# Fitting a nanobody to the helix and strands of Emticicia TonB

This site on the energy transducer TonB from Emticicia mixes oily and charged chemistry. Helix and strands expose methionine, proline, phenylalanine and leucine, with lysines and glutamates close by. A nanobody has to cover the nonpolar surface while leaving those charges either water or a suitable partner.

Target sequence: MKKLFCILTMTMFSVTIAFAQKTDKSKPVFEQVDQTPEYPGGMPAMFEFIGKNLKYPKAARDKNVQGKVLIKLTIEEDGRISETAIMQSLGFGCDEEVTRVVKAMPKWVPGKKGNELVRASMVLPIMFALERKSSK

Starting nanobody sequence: QWQLVESGGGLVQAGGSLRLSCTASGFTVSTYPNGWYRQTAGNEREWVAFIIWDDYTFYADSVKGRFTISRDNAKNTVYLQMNSLKPEDTAVYYCATHLWIGYRPISWGQGTPVTVSS

Predicted structure:
């Protein structure tokens, strides 16, 4: 039965190779496109995902650090987020938390230039804000 | 409490313009993502535009180039300037403020109807 086992292994190997497409970083990344990349369900679904998953870092909460982190996303032709870059830092663990949450996102709807799917980038501002309690 | 009050809706001919206003009370609009949604009968609300802080605006592709979202922080008011209106822009328009981190649910206004006649 070694021949049957080898056939199954070759079949699985062929399927694996077909799915192992790499990002072609030689292709341009567009900042302006005809169809903007979109989180599945649109911006409202994205805000809900961020709100459910973003955690206030303890260091930031303890020091009442508030503000925004700007993160640049590269969204591939298949909707994967392949690269992230912090464009504006808040520190205190906030940058790392934003990166973690963005990398946990599902595949996006990719951008289009004309009728072609393209690599596209966009910048997301992510806010850390604390709710004030009533003063005594 | 948090309140959002929309105004500026009405009947307009195709190709015309309207400016919607949303005045907030009980919180400072610049602290949160603010935006506009619209809803046609029998459909879920769809997002139209967001303004995040003073610096970042986002638009649905269907309105890009025709609609402009802005904010006047001194008046605690968010605006939607709607130009080159089309009959498919007919909807009830809602102002919304989104939580960034889950301290409060999404706050909605009561809605302002917009009808664009052909």
């Amino acid at each position: 039965m070694k021949k049957l086992f080898c056939i199954l292994t070759m079949t699985m190997f062929s399927v694996t190779i077909a799915f192992a497409q790499k990002t072609d970083k030689s292709k341009p990344v567009f900042e302006q496109v005809d169809q903007t990349p979109e989180y599945p369900g649109g911006m409202p679904a994205m805000f809900e995902f961020i709100g459910k998953n973003l955690k206030y870092p303890k260091a930031a909460r303890d020091k009442n650090v508030q503000g925004k982190v700007l993160i640049k996303l590269t969204i591939e032709e298949d909707g994967r987020i392949s690269e992230t870059a912090i464009m504006q830092s808040l520190g205190f663990g906030c940058d790392e938390e934003v990166t973690r949450v963005v990398k946990a996102m599902p595949k996006w709807v990719p951008g289009k230039k004309g009728n072609e799917l393209v690599r596209a980038s966009m910048v997301l501002p992510i806010m850390f804000a604390l709710e004030r309690k009533s003063s005594k | 409490q948090w309140q959002l009050v929309e105004s500026g809706g009405g009947l307009v001919q195709a190709g015309g313009s309207l400016r919607l206003s949303c005045t907030a009370s009980g919180f400072t609009v610049s602290t949160y993502p603010n935006g506009w949604y619209r809803q046609t009968a029998g459909n879920e609300r769809e997002w139209v535009a967001f303004i995040i802080w003073d610096d970042y605006t986002f638009y649905a592709d269907s309105v890009k180039g025709r609609f402009t979202i802005s904010r006047d922080n001194a008046k605690n008011t968010v605006y939607l300037q709607m130009n080159s209106l089309k009959p498919e822009d007919t909807a009830v328009y809602y102002c919304a403020t989104h939580l960034w981190i889950g301290y409060r649910p999404i706050s909605w206004g009561q809605g302002t109807p917009v009808t664009v006649s052909s």

All structures and binding effects here are computed, and none is measured. Numbering is sequential along each chain, not by an antibody scheme. Edited residues always belong to the binder, and each step is compared with the parent sequence, the best design up to that point.

## Step 1: tyrosine 56 to isoleucine, phenylalanine 58 to alanine, tryptophan 100 to glycine, isoleucine 101 to glutamate

In CDR2, Tyr56 and Phe58 together cover target Met43, Leu70 and Pro125. In CDR3, Trp100 lies against target Phe47 and Pro125 through Met127, hydrogen bonding to the Met127 backbone, while Ile101 meets the target's Leu54, Tyr56 and Phe128.

The predicted effect is negative. The variant cannot be placed reliably, plausibly because so much nonpolar surface disappears at once.

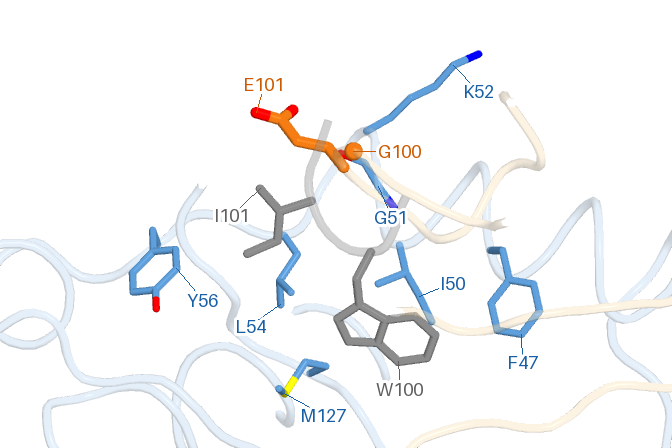
Tryptophan 100 to glycine and isoleucine 101 to glutamate, laid onto the parent pose, with old side chains gray, new ones orange, and target residues including Phe47, Leu54 and Met127 blue. The close-ups each come from a single predicted structure, whose polar contacts are dashed; only those that persist from model to model count as bonds in the text.

## Step 2: isoleucine 52 to serine, histidine 98 to phenylalanine

Both old residues touch target Phe47, with Ile52 also reaching Pro125 and His98 reaching Pro44.

The pair is predicted to diminish binding, and no dependable binding mode emerges. Serine may be too small and polar for this patch, though the new phenylalanine could also be responsible.

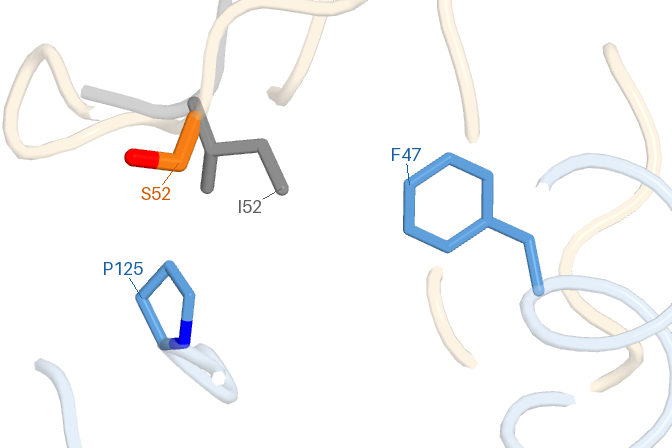
Isoleucine 52 to serine, laid onto the parent pose beside target Phe47 and Pro125.

## Step 3: isoleucine 101 to alanine, tyrosine 103 to phenylalanine

Ile101 rests on target Leu54, Tyr56 and Phe128, whereas Tyr103, also in CDR3, has no consistent partner.

Predicted affinity rises sharply, and both edits are carried forward. The binder repositions, with Phe103 against target Phe47 and the Ala101 backbone hydrogen bonded to target Glu131. Binder Tyr32 and Leu99 also reach Glu131, and binder Phe58 gains Phe47 as Pro33 leaves it. Shedding the hydroxyl may suit the ring to a nonpolar seat, and the smaller alanine may let the loop settle differently.

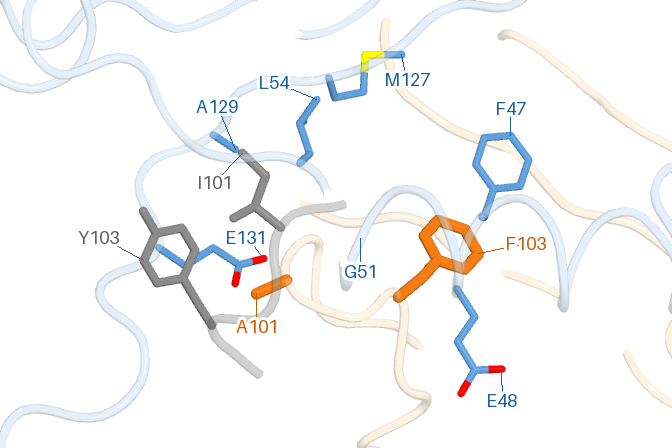
Isoleucine 101 to alanine and tyrosine 103 to phenylalanine, with target Phe47, Leu54 and Glu131.

## Step 4: phenylalanine 58 to alanine, phenylalanine 103 to tyrosine

Both rings contact target Phe47, and Phe58 also covers Met43 and Pro125.

These edits are predicted to be severely damaging. The modelled placement becomes uncertain, perhaps because CDR2 and CDR3 both loosen their hold on Phe47.

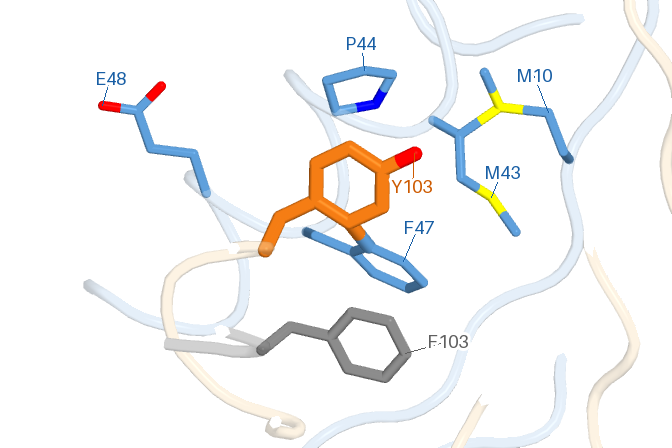
Phenylalanine 103 to tyrosine, with target Met43, Pro44, Phe47 and Glu48.

## Step 5: tyrosine 56 to leucine, phenylalanine 58 to serine

Binder Tyr56 lies across target Lys68, Leu70 and Pro125, while Phe58 spans Met43, Phe47 and Pro125.

Predicted affinity falls steeply, with no trustworthy pose to inspect. The rings probably provide broad coverage of helix and strands that leucine and serine cannot match.

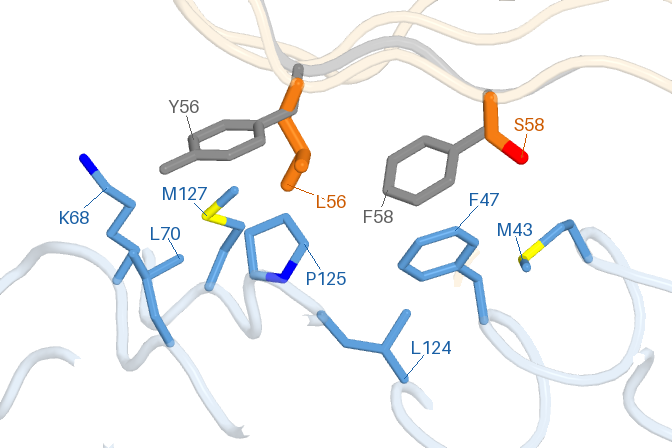
Tyrosine 56 to leucine and phenylalanine 58 to serine, laid onto the parent pose near target Met43, Phe47, Leu70 and Pro125.

## Step 6: phenylalanine 58 to isoleucine, tryptophan 100 to arginine

Phe58 sits on target Met43, Phe47 and Pro125. Trp100 now covers target Met127, Ala129 and Glu131, and its backbone hydrogen bonds to that glutamate.

The change is expected to reduce affinity. In a shifted pose, Ile58 misses Met43, and Arg100 keeps only Ala129, forming no salt bridge with Glu131. Binder Asp61 gains a hydrogen bond to the backbone of target Thr36, apparently too little to offset the lost packing.

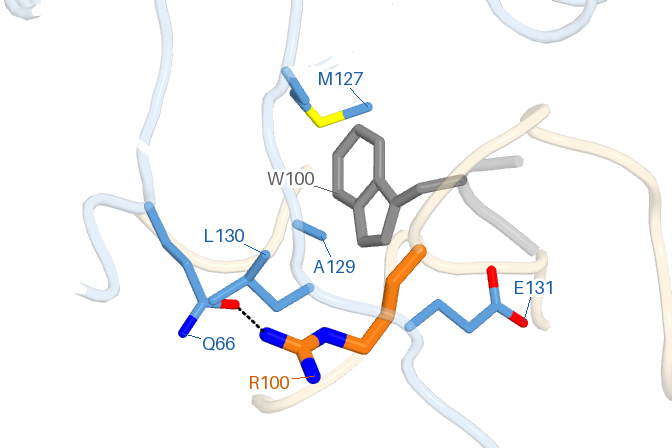
Tryptophan 100 to arginine, with target Met127, Ala129 and Glu131.

## Step 7: tryptophan 53 to leucine, tryptophan 100 to leucine

Trp53 in CDR2 touches target Gly67 and Met127, and Trp100 lies along Met127, Ala129 and Glu131.

The pair is predicted to boost binding and joins the parent sequence. Both leucines hold Met127, and Leu100 keeps Ala129 and the backbone bond to Glu131. Smaller nonpolar side chains seem sufficient here, but the contacts do not explain the gain.

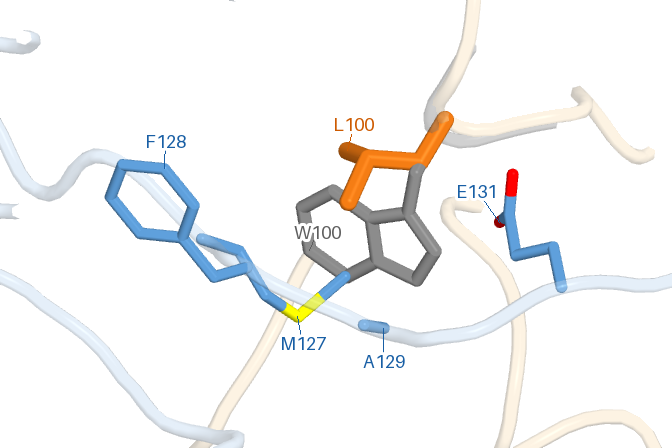
Tryptophan 100 to leucine, with target Met127, Phe128, Ala129 and Glu131.

## Step 8: phenylalanine 103 to tyrosine, isoleucine 106 to proline

Phe103 leans on target Phe47, while Ile106, later in CDR3, makes no lasting contact.

The predicted effect is strongly negative. Tyr103 moves to target Glu48, Gly51 and Lys52, bonding backbone to backbone with Gly51, and Pro106 stays unengaged. As the binder shifts, its Phe58 loses Phe47 and its Leu100 loses the bond to Glu131. Either the hydroxyl or proline's constrained backbone could be redirecting the loop.

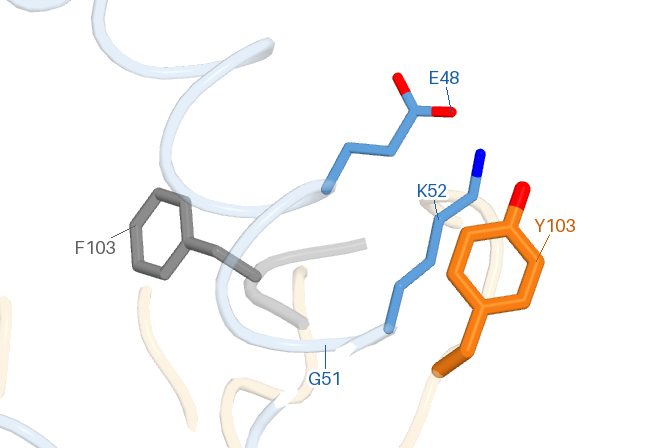
Phenylalanine 103 to tyrosine near target Glu48, Gly51 and Lys52, with the old binder laid onto the new pose.

## Step 9: leucine 53 to lysine, tyrosine 56 to leucine, phenylalanine 58 to aspartate, isoleucine 106 to serine

Leu53 touches target Met127, and the two rings share target Met43, Phe47, Lys68, Leu70 and Pro125. Ile106 has no regular partner.

The set is expected to reduce affinity greatly, and the complex is left poorly defined. Placing charges against nonpolar surface is a likely cost, since they must give up water to sit there.

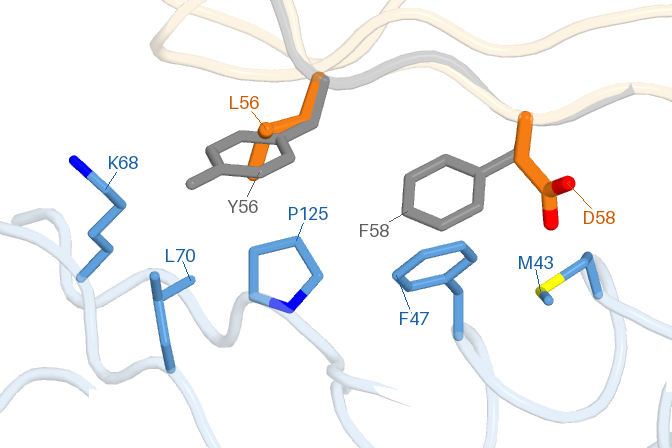
Tyrosine 56 to leucine and phenylalanine 58 to aspartate, laid onto the parent pose by target Met43, Phe47, Leu70 and Pro125.

## Step 10: tyrosine 56 to serine, leucine 99 to aspartate

Binder Tyr56 covers target Lys68, Leu70 and Pro125, while Leu99 in CDR3 only grazes Glu131 and Lys133.

Predicted affinity falls a long way, and the binder finds no convincing position. Serine probably leaves the strands uncovered, and aspartate may repel Glu131.

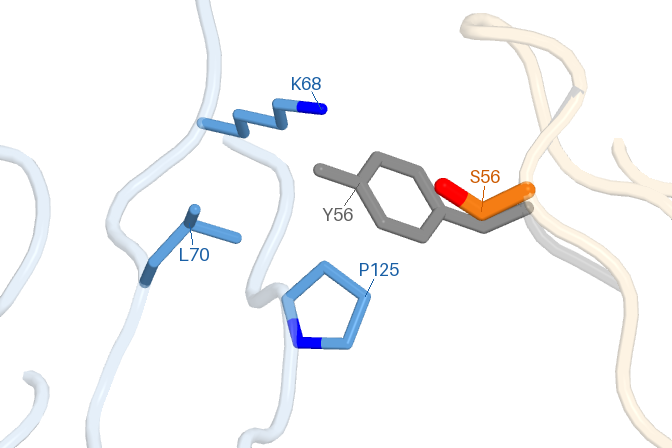
Tyrosine 56 to serine, with target Lys68, Leu70 and Pro125.

## Step 11: leucine 53 to phenylalanine, phenylalanine 58 to tyrosine, leucine 100 to tryptophan, isoleucine 106 to leucine

Leu53 meets target Met127, Leu100 meets Met127 and Ala129, and Phe58 meets Met43, Phe47 and Pro125. Ile106 has no stable contact.

The combination is predicted to be advantageous, and all four edits are kept. Phe53 extends to target Lys68 and Pro125, while Trp100 adds contact with Glu131 and retains the backbone bond. Tyr58 holds Met43 and Phe47, and Leu106 remains unengaged. Wider aromatic coverage may outweigh the loss of Lys68 as a partner for binder Asp54 and Tyr56, but no single edit can take the credit.

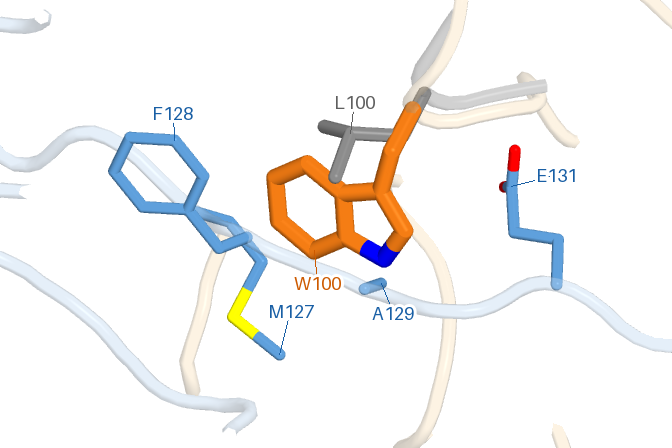
Leucine 100 to tryptophan, with target Met127, Phe128, Ala129 and Glu131.

## Step 12: isoleucine 52 to phenylalanine, tyrosine 56 to leucine, leucine 99 to aspartate, phenylalanine 103 to tyrosine

Ile52 and Phe103 touch target Phe47, binder Tyr56 covers Leu70 and Pro125, and Leu99 meets Glu131.

These edits are predicted to diminish binding substantially. In a rearranged complex, Phe52 and Tyr103 both gain partners, and Tyr103 hydrogen bonds to the target's Met127 backbone. However, Leu56 misses Leu70, Asp99 disengages, and binder Trp100 loses Ala129 and its bond to Glu131. The added contacts seem to come at the expense of a more favorable pose.

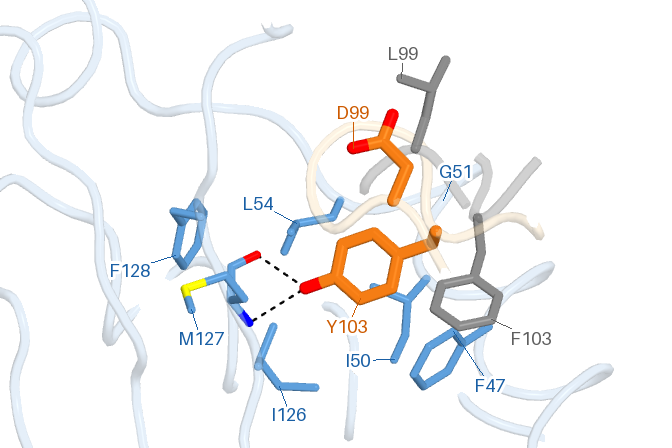
Phenylalanine 103 to tyrosine and leucine 99 to aspartate, with target Phe47, Ile50, Gly51 and Met127.

## Step 13: phenylalanine 50 to serine, phenylalanine 53 to aspartate

Phe50 in CDR2 sits on the target helix at Pro44 and Phe47, and Phe53 on the strands at Lys68, Pro125 and Met127.

The pair is predicted to be highly damaging. Ser50 keeps only Phe47, and Asp53 forms a salt bridge with Lys68 but abandons Pro125 and Met127. The binder moves, breaking the bond from its Trp100 to Glu131. An ion pair apparently cannot repay the loss of both rings.

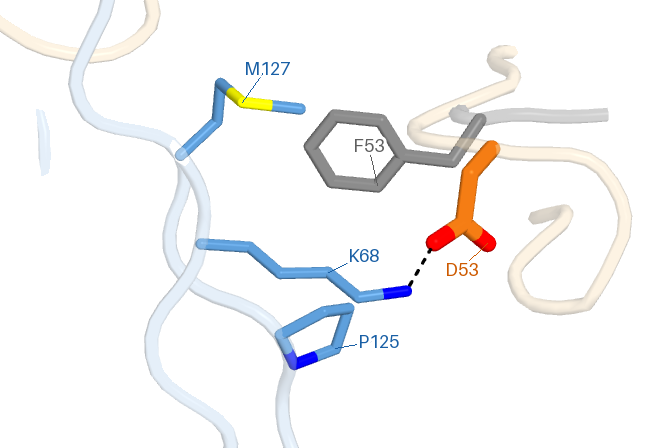
Phenylalanine 53 to aspartate, with target Lys68, Pro125 and Met127.

## Step 14: tryptophan 100 to glycine, alanine 101 to glutamate

Both residues hydrogen bond to target Glu131 through their backbones, and Trp100 also covers Met127 and Ala129.

Predicted affinity falls markedly. The pose changes, both bonds vanish, and Gly100 merely brushes Met127 and Ala129. Glu101 reaches the target's Tyr56 and forms a salt bridge with target Arg61, probably a poor exchange for the lost packing and hydrogen bonds.

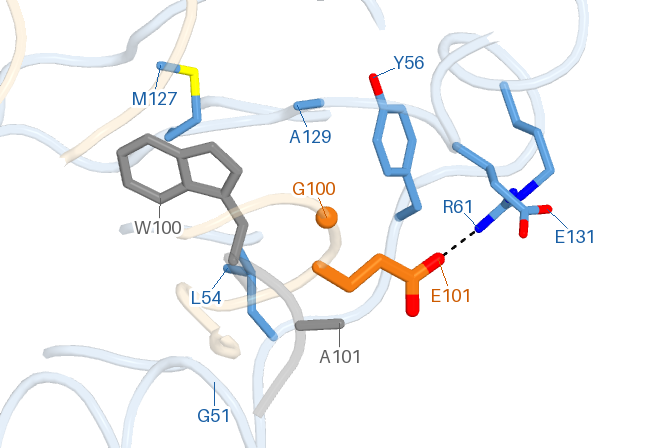
Tryptophan 100 to glycine and alanine 101 to glutamate, with target Tyr56, Arg61, Met127 and Glu131.

## Step 15: tyrosine 56 to valine, phenylalanine 103 to aspartate

Binder Tyr56 rests on target Leu70 and Pro125, and Phe103 on target Phe47.

The predicted effect is large and negative. Val56 reaches only Pro125, Asp103 finds no steady partner, and binder Tyr58 leaves Phe47 as the pose shifts. Valine seems too short for the strand surface, and aspartate ill suited to an aromatic neighbor.

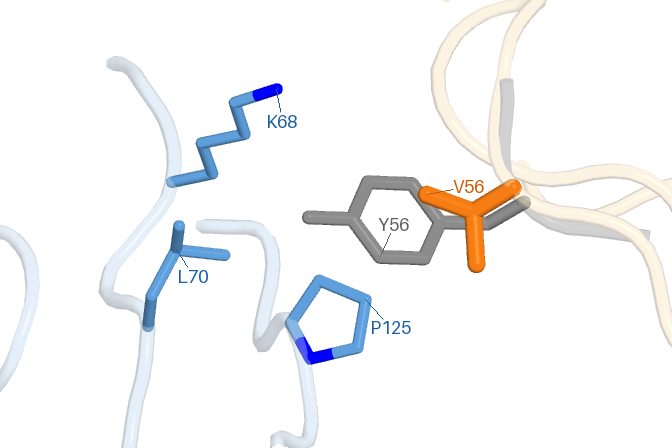
Tyrosine 56 to valine, with target Lys68, Leu70 and Pro125.

## Step 16: phenylalanine 50 to leucine, tryptophan 100 to tyrosine

Phe50 contacts target Pro44 and Phe47, while Trp100 contacts Met127, Ala129 and Glu131.

The edits are expected to reduce affinity sharply. The binder shifts, Leu50 loses Pro44, and Tyr100 lies against Met127 alone, although its backbone bond to Glu131 survives. Thinner coverage at both places may contribute, but these modest losses do not fully explain so large an effect.

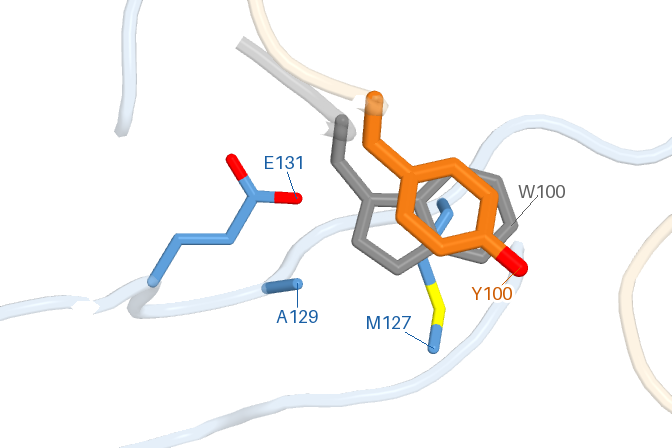
Tryptophan 100 to tyrosine, with target Met127, Ala129 and Glu131.

## Step 17: leucine 99 to arginine, tryptophan 100 to phenylalanine

Both old residues touch target Glu131, and Trp100 also lies over Met127 and Ala129.

The change is predicted to diminish binding. Arg99 forms a salt bridge with Glu131, while Phe100 keeps Met127 and Ala129 but loses Glu131, backbone bond included. That bond may be worth more than a charge pair competing with water.

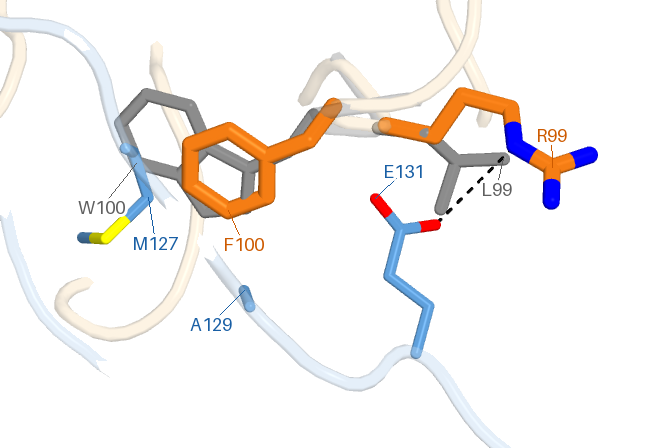
Tryptophan 100 to phenylalanine and leucine 99 to arginine, with target Met127, Ala129 and Glu131.

## Step 18: tyrosine 32 to asparagine, phenylalanine 103 to tyrosine

Tyr32 in CDR1 makes only glancing contact with target Glu131, and Phe103 sits against target Phe47.

Predicted affinity falls. Asn32 disengages, while Tyr103 contacts target Phe47, Ile50, Gly51 and Met127, hydrogen bonding to the Met127 backbone. With the accompanying shift, binder Tyr58 loses Phe47, Leu99 loses Glu131 and Trp100 loses Ala129. As in step 12, tyrosine may gain locally while pulling other residues out of place.

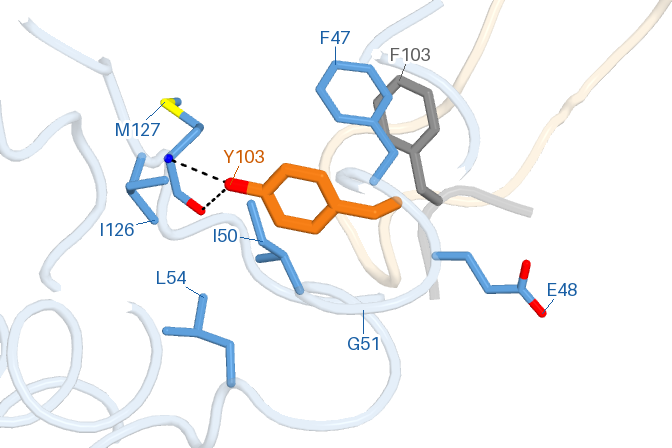
Phenylalanine 103 to tyrosine, with target Phe47, Ile50, Gly51 and Met127.

## The resulting design and what the site asks for

The best design comes from step 11: QWQLVESGGGLVQAGGSLRLSCTASGFTVSTYPNGWYRQTAGNEREWVAFIIFDDYTYYADSVKGRFTISRDNAKNTVYLQMNSLKPEDTAVYYCATHLWAGFRPLSWGQGTPVTVSS

Its predicted affinity is far above that of the start. The net edits are tryptophan 53 to phenylalanine, phenylalanine 58 to tyrosine, isoleucine 101 to alanine, tyrosine 103 to phenylalanine and isoleucine 106 to leucine. The interface is modelled with confidence, although binder Asp61 sits near the like charge of target Glu38.

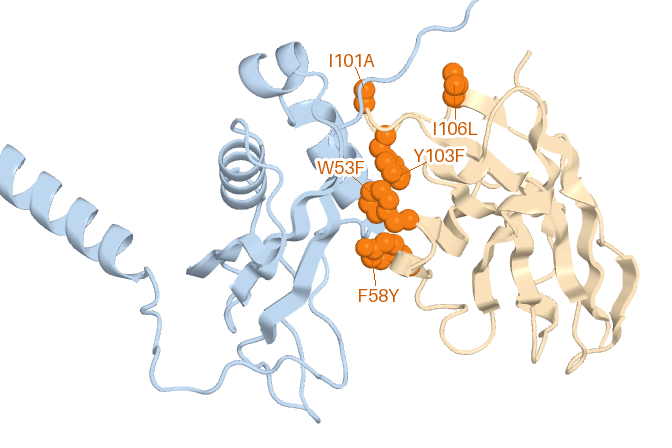
The whole final complex, with the target pale blue, the binder pale orange and side chains that differ from the start as orange spheres.

Every step combines edits, so preferences at single positions remain inferences. On the target helix around Met43, Pro44 and Phe47, the predictions favor a largely nonpolar cover from binder Trp47, Phe50, Ile52, phenylalanine or tyrosine at 58, and phenylalanine at 103. Over target Leu70, Pro125 and Met127, they favor tyrosine at binder position 56 and a hydrophobic residue such as phenylalanine at 53.

In CDR3, they favor leucine at 99, tryptophan or possibly leucine at 100, and alanine at 101. This arrangement lets the backbone at 100 and 101 bond to target Glu131, and that of binder Gly102 to target Gly51.

The predictions disfavor variants that strip the rings from binder positions 50, 56 or 58, or that return tyrosine to 103. They also disfavor trading nonpolar interface residues for charged ones, even where a new salt bridge forms.